Designing a nanobody against a DUF1831 protein

The surface this nanobody covers is mostly loops, bordered by short stretches of strand, and takes in residues from both ends of the target chain. The target is a DUF1831 domain-containing protein from Lactobacillaceae.

Target sequence: MAHLTDQVTGDEQKYTLSPNIKKYSLKDVGFVETNNGNFLFDRPIGDSPYDAKFKLKISIAKDLDKLKMSVTDMTGMTDINISKLKDTDAMIELYQYILDDFIKREILVKN

Starting binder sequence: QVQLQESGGGLVQAGGSLRLSCAASGNIRSIRIVGWYRQAPGKEREFVAAISSRGEAAYADSVKGRFTISRDNAKNTVYLQMNSLKPEDTAVYYCASSGSGYWGQGTQVTVSS

The two are predicted to dock like this:
Amino acid sequence: MAHLTDQVTGDEQKYTLSPNIKKYSLKDVGFVETNNGNFLFDRPIGDSPYDAKFKLKISIAKDLDKLKMSVTDMTGMTDINISKLKDTDAMIELYQYILDDFIKREILVKN
Amino acid sequence: QVQLQESGGGLVQAGGSLRLSCAASGNIRSIRIVGWYRQAPGKEREFVAAISSRGEAAYADSVKGRFTISRDNAKNTVYLQMNSLKPEDTAVYYCASSGSGYWGQGTQVTVSS
């Protein structure tokens, strides 16, 4: 089932795939094309580059019509509710900075 | 390359309705997502609504429940039905897709109080 819109658990802001999305923008911001042709962004995030406790994961289907986004533990398997974290202001700022860059580059739009 | 042409704007009283059209040159079925944006004077262009090739719709929170996006593949056209219009909906409305290379001239919507 295609999903144009998603949100990270604990973030009230929903995001939608930009109707003006371009594949070159995905490569520019660090998405990697998988063997199936999907695009994956998988970046460690935390309160310092040396103490990243979580991952920001965003996947976009090859047809640019399905979005999934999550913050997970470092295994990538467990979704983390970012509203429940303590002492993570720098991590949240980084998370928002990354998403704001994706908006600037017309990958995502805010609902 | 697909070219998109907006139409259907106009002047309407608050609480009124308008339907905007986005007519495509070329086969709209090859377009994954078609969307509407709007830009009010002095503000940045903002997302309004999007529809996928399979008909899944997404909306900005500010218009959800009042606006409906739809597509008619036989007419090669995407529509934005705007109900319960408010003065803050006043803007130039643009349609866009990954297959178009440029923003069009848009269609002006003006909602009087």
């Amino acid at each position: 089932m295609a999903h144009l819109t998603d949100q990270v658990t604990g973030d009230e802001q929903k995001y939608t795939l930009s109707p003006n999305i371009k594949k070159y923008s995905l490569k520019d911001v660090g998405f990697v094309e998988t063997n199936n042709g999907n695009f994956l962004f998988d970046r460690p995030i935390g309160d310092s580059p040396y103490d990243a406790k979580f991952k920001l994961k965003i996947s976009i289907a090859k047809d640019l019509d399905k979005l999934k986004m999550s913050v997970t533990d470092m295994t990538g398997m467990t979704d983390i509710n970012i509203s429940k974290l303590k002492d993570t202001d720098a991590m949240i700022e980084l998370y928002q900075y990354i998403l704001d860059d994706f908006i600037k580059r017309e990958i995502l739009v805010k609902n | 390359q697909v070219q998109l042409q907006e139409s259907g704007g106009g002047l309407v009283q608050a609480g009124g309705s308008l339907r905007l059209s986005c007519a495509a040159s070329g086969n709209i079925r090859s377009i994954r997502i078609v969307g509407w944006y709007r830009q009010a004077p002095g503000k940045e262009r903002e997302f309004v609504a999007a529809i996928s090739s399979r008909g899944e719709a997404a909306y900005a929170d500010s218009v959800k429940g009042r606006f409906t996006i739809s597509r008619d593949n036989a007419k090669n056209t995407v529509y934005l039905q705007m109900n319960s219009l408010k003065p803050e909906d006043t803007a130039v409305y643009y349609c866009a897709s990954s297959g178009s290379g440029y923003w069009g001239q848009g269609t002006q919507v003006t909602v009087s109080s």

In the starting model, binder Ile33 rests against target Leu4, Leu17, Pro19 and Asp65, while binder Tyr37 hydrogen-bonds to target Ser18 and binder Phe47 covers target Thr16 and Val109. Numbering is sequential along each chain, with no antibody scheme applied.

None of these binders has been made or tested; all structures and binding effects are predictions. Each round makes replacements in the baseline, the best binder so far.

1. Q: What do R32H, S52F and Y59N do together? Binder Arg32 forms a salt bridge with target Asp63, Ser52 touches target Leu4, and the Tyr59 backbone hydrogen-bonds to target Asn111.
A: They are predicted to impair binding severely. The binder shifts: His32 hydrogen-bonds to target Asp65, Phe52 meets target Ala2 and Leu4, and Asn59 has no stable partner. Binder Ile33 leaves target Pro19 and Tyr37 loses target Ser18, which may outweigh new salt bridges elsewhere.

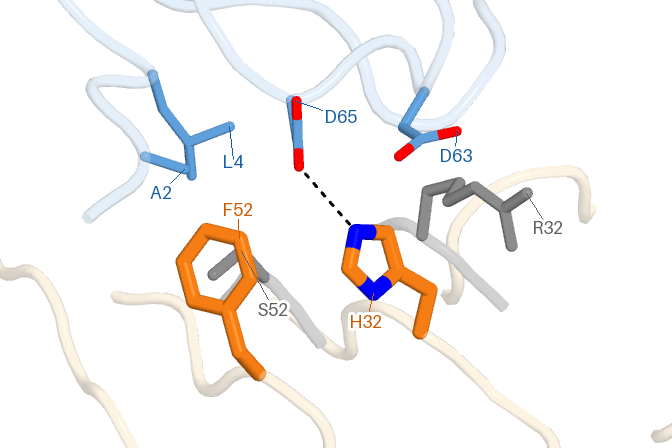
S52F and R32H, with old side chains gray and new ones orange, beside target Ala2, Leu4, Asp63 and Asp65 in blue. These views use one predicted model apiece and draw its polar contacts as dashes; the text follows the consensus of the predictions, so the two can differ.

2. Q: How do I33L, S52T and A58G fare? All three original residues touch target Leu4, with binder Ile33 also reaching target Leu17, Pro19 and Asp65, and Ala58 reaching target Thr16.
A: The modelled interaction gets much weaker, and no reliable binding arrangement emerges. Packing around target Leu4 may be disturbed, but no single replacement can be blamed.

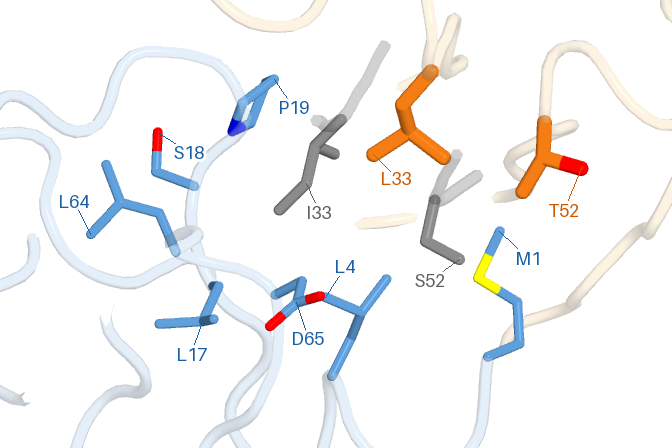
I33L and S52T with target Leu4, Leu17, Pro19 and Asp65.

3. Q: What follows from G35A, A50S and S98R? Binder Gly35 and Ala50 graze target Pro19, Ala50 also brushes target Leu4, and Ser98 hydrogen-bonds to Pro19, backbone to backbone.
A: Predicted binding falls sharply, and the binder's placement becomes uncertain. Each replacement adds bulk near the target proline, so crowding is plausible.

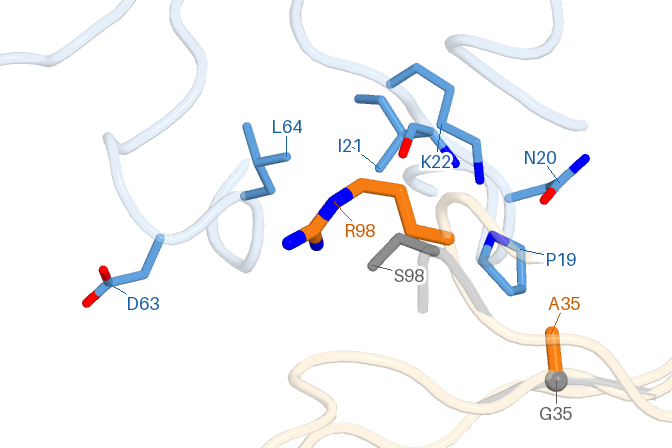
S98R and G35A, overlaid on the baseline pose, with target Pro19, Asn20, Ile21 and Lys22.

4. Q: What about G35N alone, at the CDR1 glycine that skims target Pro19?
A: This is predicted to impair binding greatly, leaving no dependable pose. Glycine has no side chain, and there may be too little room here for asparagine.

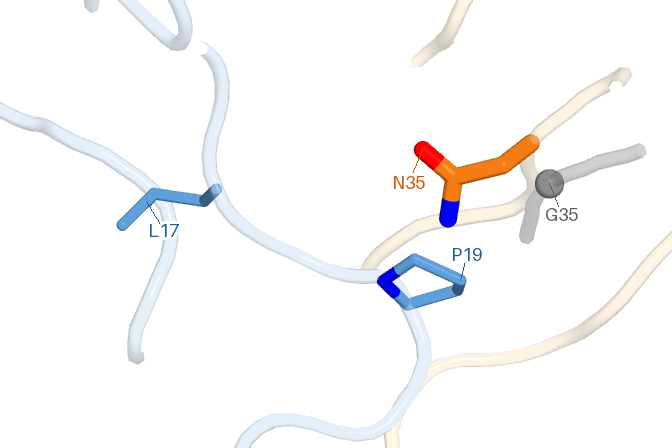
G35N with target Leu17 and Pro19.

5. Q: How does the baseline respond to A58V, Y59F and S100N? Binder Ala58 lies against target Leu4 and Thr16, the Tyr59 backbone bonds to target Asn111, and Ser100 just reaches target Lys22.
A: The modelled interaction gets weaker. In a shifted pose, Val58 meets target Met1, Phe59 holds no lasting contact, and Asn100 makes a backbone hydrogen bond with target Pro19. Binder Ile33, Tyr37 and Phe47 lose target Pro19, Ser18 and Val109 respectively, a likely cost.

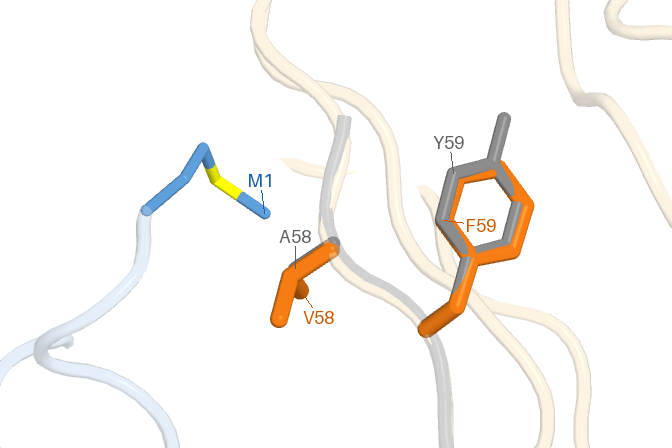
A58V and Y59F, with the baseline overlaid on the variant's pose, near target Met1.

6. Q: What happens with I33V, E56N and Y59W? Binder Ile33 sits on the target's nonpolar Leu4, Leu17 and Pro19, Glu56 hydrogen-bonds to the backbone of target His3 and Leu4, and Tyr59 bonds to target Asn111.
A: The set is predicted to impair binding. The binder moves to another surface, with Val33 on target Glu93, Leu94 and Tyr97, Trp59 around target Pro44, and Asn56 scarcely engaged. The move suggests a poorer fit at the original site.

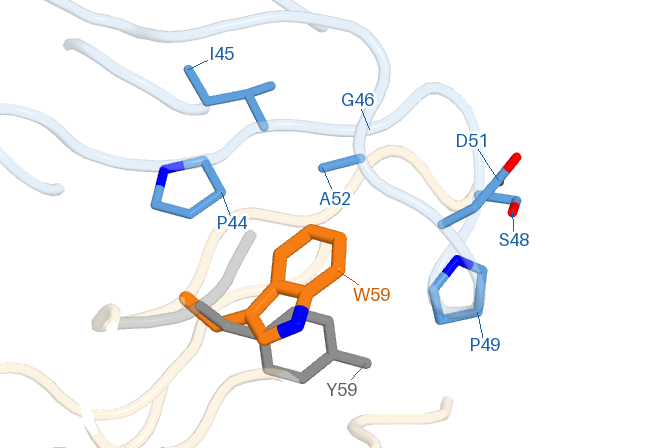
Y59W, with the baseline overlaid on the variant's pose, beside target Pro44, Ile45, Gly46, Asp51 and Ala52.

7. Q: What does I28T do, at a CDR1 position that has no persistent contact with the target?
A: It is predicted to improve binding and joins the baseline. Binder Thr28 has no regular target partner either, so the contacts do not explain the gain.

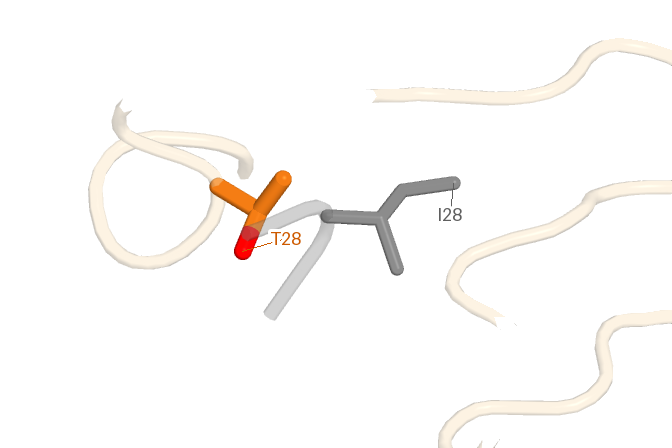
I28T, with no target residue near enough to draw.

8. Q: How does G35R fare, putting arginine where the binder's glycine lightly meets target Pro19?
A: The modelled interaction becomes far weaker than that of the Thr28 baseline, with no convincing pose. A long, charged side chain probably cannot fit beside the proline ring.

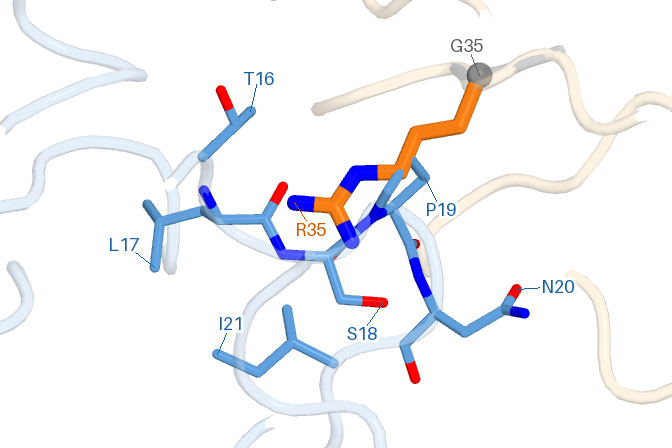
G35R, overlaid on the baseline pose, with target Thr16 through Ile21.

9. Q: And G35K, placing a flexible lysine at that same glycine beside target Pro19?
A: A large loss of binding is predicted, and the binder cannot be placed with confidence. Asparagine, arginine and lysine each do this alone, which points to size or buried polarity more than to charge.

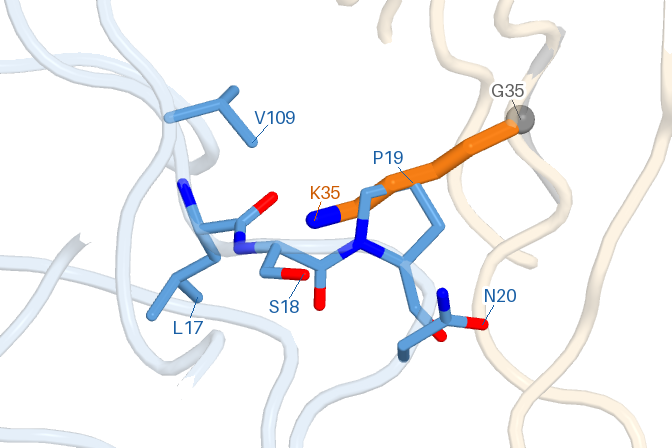
G35K, overlaid on the baseline pose, with target Leu17, Ser18, Pro19, Asn20 and Val109.

10. Q: What is the effect of E56T? Binder Glu56, in CDR2, rests on target His3 and Leu4 and hydrogen-bonds to their backbone.
A: The modelled interaction weakens greatly. Thr56 touches target Ala2 instead, and binder Arg32 ends up near the similarly charged target Lys23. Threonine probably lacks the reach that lets glutamate accept hydrogen bonds from the target backbone.

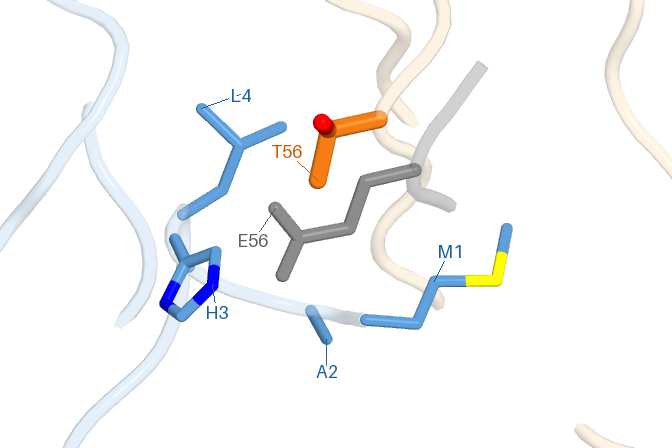
E56T with target Met1, Ala2, His3 and Leu4.

11. Q: What comes of I33F, an aromatic ring in place of the isoleucine that contacts target Leu4, Leu17 and Pro19?
A: It is predicted to impair binding. Phe33 keeps target Leu4 and Pro19 but loses Leu17, and the binder shifts, parting its Tyr37 from target Ser18 and its Phe47 from target Val109. The ring seems too bulky to sit as isoleucine does.

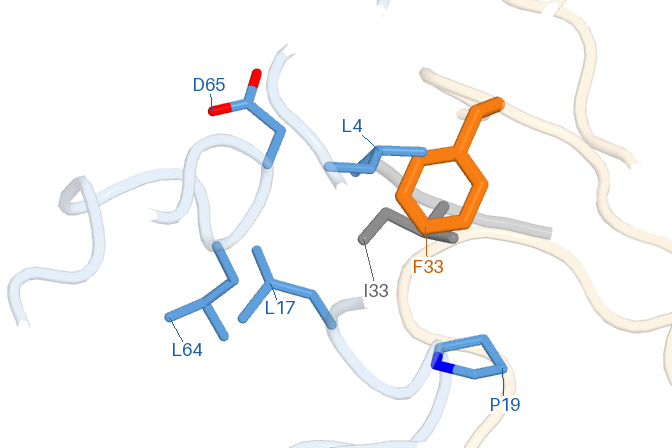
I33F with target Leu4, Leu17, Pro19, Leu64 and Asp65.

12. Q: How about A96P, at a CDR3 alanine in marginal contact with target Pro19 and Asn20?
A: Predicted binding drops steeply. Pro96 only brushes target Asn20, while binder Ile33 loses target Leu17, Tyr37 loses target Ser18, and Ser98 loses target Lys22. Proline restricts the backbone and lacks an amide hydrogen, so it may distort the base of CDR3.

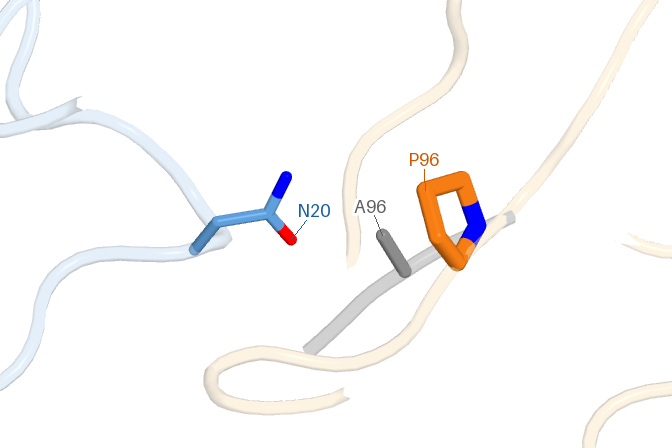
A96P with target Asn20.

13. Q: What do R32Y, E56R and S97L bring? Binder Arg32 pairs with target Asp63, Glu56 bonds to target His3 and Leu4, and Ser97 grazes target Pro19 and Asn20.
A: The modelled interaction gets much weaker, and no trustworthy pose appears. Losing the salt bridge or swapping a hydrogen-bond acceptor for a donor at position 56 could contribute, but the effects are not separated.

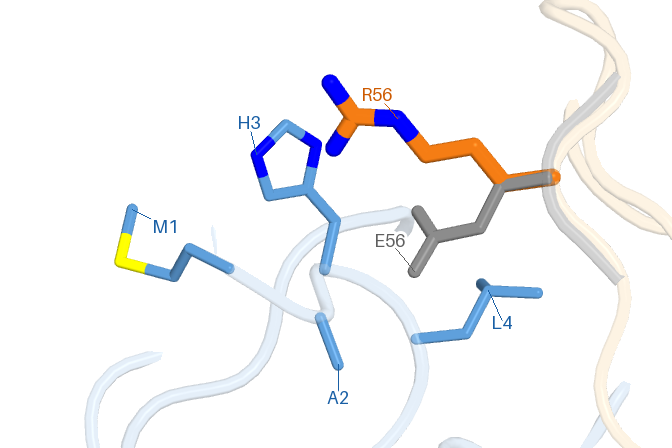
E56R, overlaid on the baseline pose, with target Met1 through Leu4.

14. Q: What results from E56S, S98L and S100A? Binder Glu56 holds target His3 and Leu4, the Ser98 backbone bonds to target Pro19 and Lys22, and Ser100 skims that lysine.
A: Together they are predicted to impair binding severely, leaving the pose unresolved. A shorter residue in CDR2 and a less polar CDR3 may loosen separate parts of the interface at once.

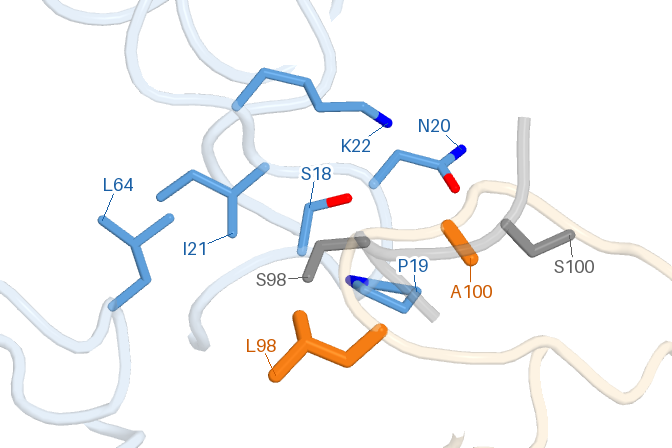
S98L and S100A with target Pro19, Ile21, Lys22 and Leu64.

15. Q: How do S52N, S97E and S100A perform? Binder Ser52 touches target Leu4, Ser97 faintly contacts target Pro19 and Asn20, and Ser100 just reaches target Lys22.
A: The modelled interaction is far weaker. Without a reliable pose, there are no new contacts to explain why.

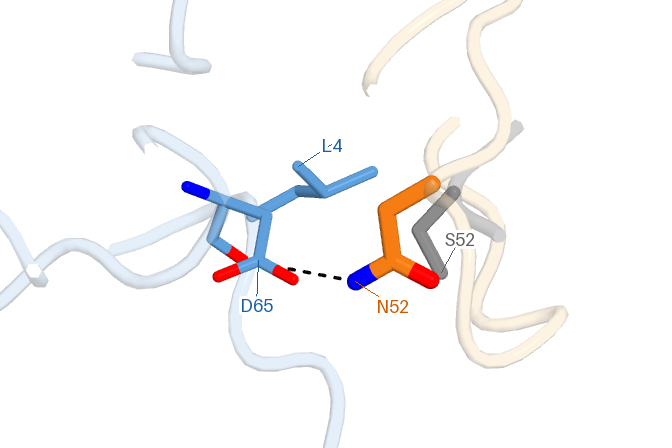
S52N with target Leu4 and Asp65.

16. Q: What does S100E do, adding a negative charge where the binder's serine brushes target Lys22?
A: It is predicted to impair binding. Glu100 forms no salt bridge or other lasting contact, and the backbone hydrogen bond to target Lys22 passes from binder Ser98 to Gly99. Opposite charges apparently need more than proximity to pair here.

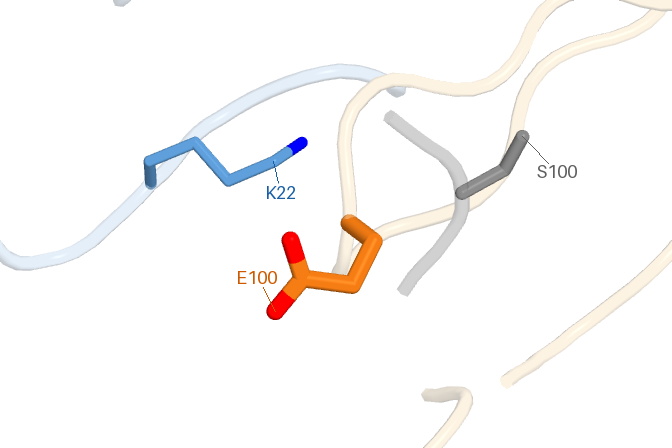
S100E, with the baseline overlaid on the variant's pose, near target Lys22.

17. Q: What about R32S, E56M and Y59I? Binder Arg32 pairs with target Asp63, Glu56 bonds to target His3 and Leu4, and the Tyr59 backbone bonds to target Asn111.
A: The modelled interaction weakens. Ile59 keeps the backbone bond, but Ser32 and Met56 hardly engage the target, and binder Tyr37 loses target Ser18. A new salt bridge from binder Asp61 to target Lys14 seems insufficient to compensate.

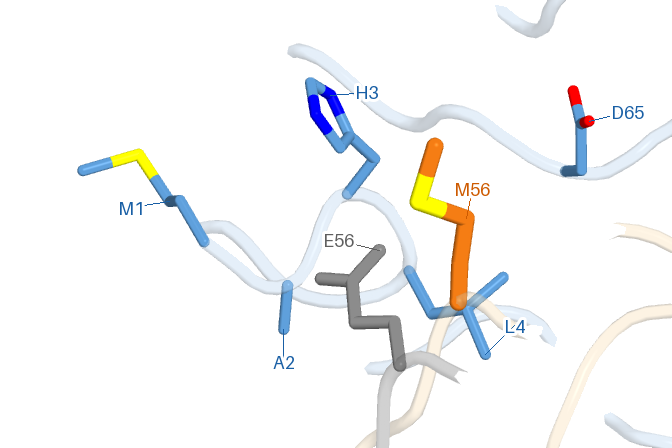
E56M with target Met1, Ala2, His3, Leu4 and Asp65.

18. Q: How does I33S fare, putting a small polar residue where isoleucine meets target Leu4, Leu17 and Pro19?
A: It is predicted to impair binding heavily. The binder relocates, with Ser33 hydrogen-bonding to target Glu93 and touching target Tyr97. Serine probably offers too little nonpolar surface to hold the original patch.

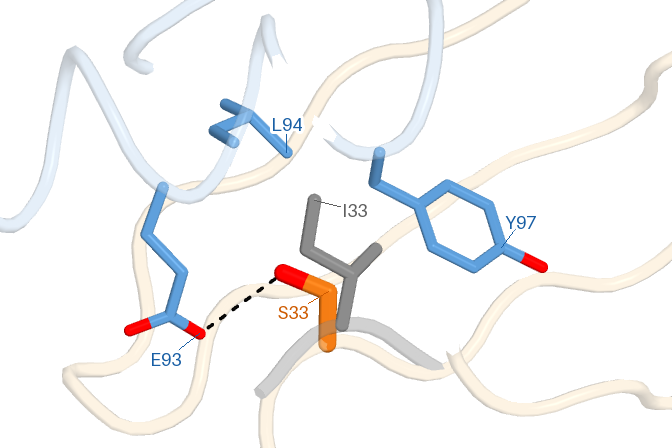
I33S, with the baseline overlaid on the variant's pose, beside target Glu93, Leu94 and Tyr97.

19. Q: What happens with R32L, I33L and S98D? Binder Arg32 pairs with target Asp63, Ile33 covers target Leu4, Leu17 and Pro19, and the Ser98 backbone bonds to target Pro19 and Lys22.
A: The modelled interaction gets stronger, and all three replacements enter the baseline. Leu32 lies against target Asp63 and Leu64, Leu33 retains isoleucine's partners, and Asp98 keeps the bond to target Pro19 while adding contact with target Ile21 and Leu64. Binder Tyr37 gains target Val109 and Phe47 gains target Pro19. Broader packing may outweigh the loss of the Arg32 salt bridge and the binder's Glu56 hydrogen bonds, though no replacement can be credited alone.

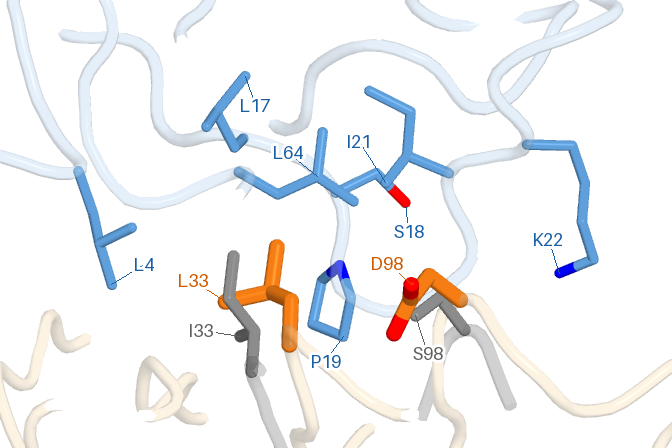
I33L and S98D with target Leu4, Leu17, Pro19, Ile21 and Leu64.

The best design overall carries I28T, R32L, I33L and S98D, and is predicted to bind much more strongly than the starting nanobody.

Final binder sequence: QVQLQESGGGLVQAGGSLRLSCAASGNTRSILLVGWYRQAPGKEREFVAAISSRGEAAYADSVKGRFTISRDNAKNTVYLQMNSLKPEDTAVYYCASDGSGYWGQGTQVTVSS

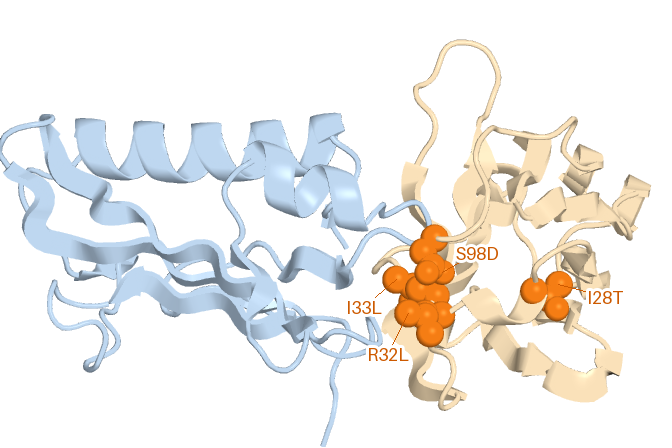
The whole final complex, with the target pale blue, the binder pale orange and side chains that differ from the start as orange spheres.

The predictions favor a binder that fits closely around target Pro19 and the neighbouring Leu4, Leu17 and Leu64. Binder position 33 suits a medium aliphatic side chain, isoleucine or, alongside Leu32 and Asp98, leucine. The binder's framework aromatics Tyr37 and Phe47 cover target Pro19 and Val109, with Tyr37 also bonding to target Ser18. Around this core, binder Arg54 pairs with target Asp65, and the CDR3 backbone bonds to target Pro19 and Lys22. Tyr37, Phe47 and Arg54 are never replaced, so their value is inferred from contacts.

The predictions also favor keeping the binder's Gly35 and Glu56, and taking Thr28 for reasons the contacts do not reveal. They argue against larger polar residues at position 35, serine or phenylalanine at 33, threonine at 56, proline at 96 and glutamate at 100. New salt bridges at the rim appear to be a poor trade for any loss of fit around target Ser18 and Pro19.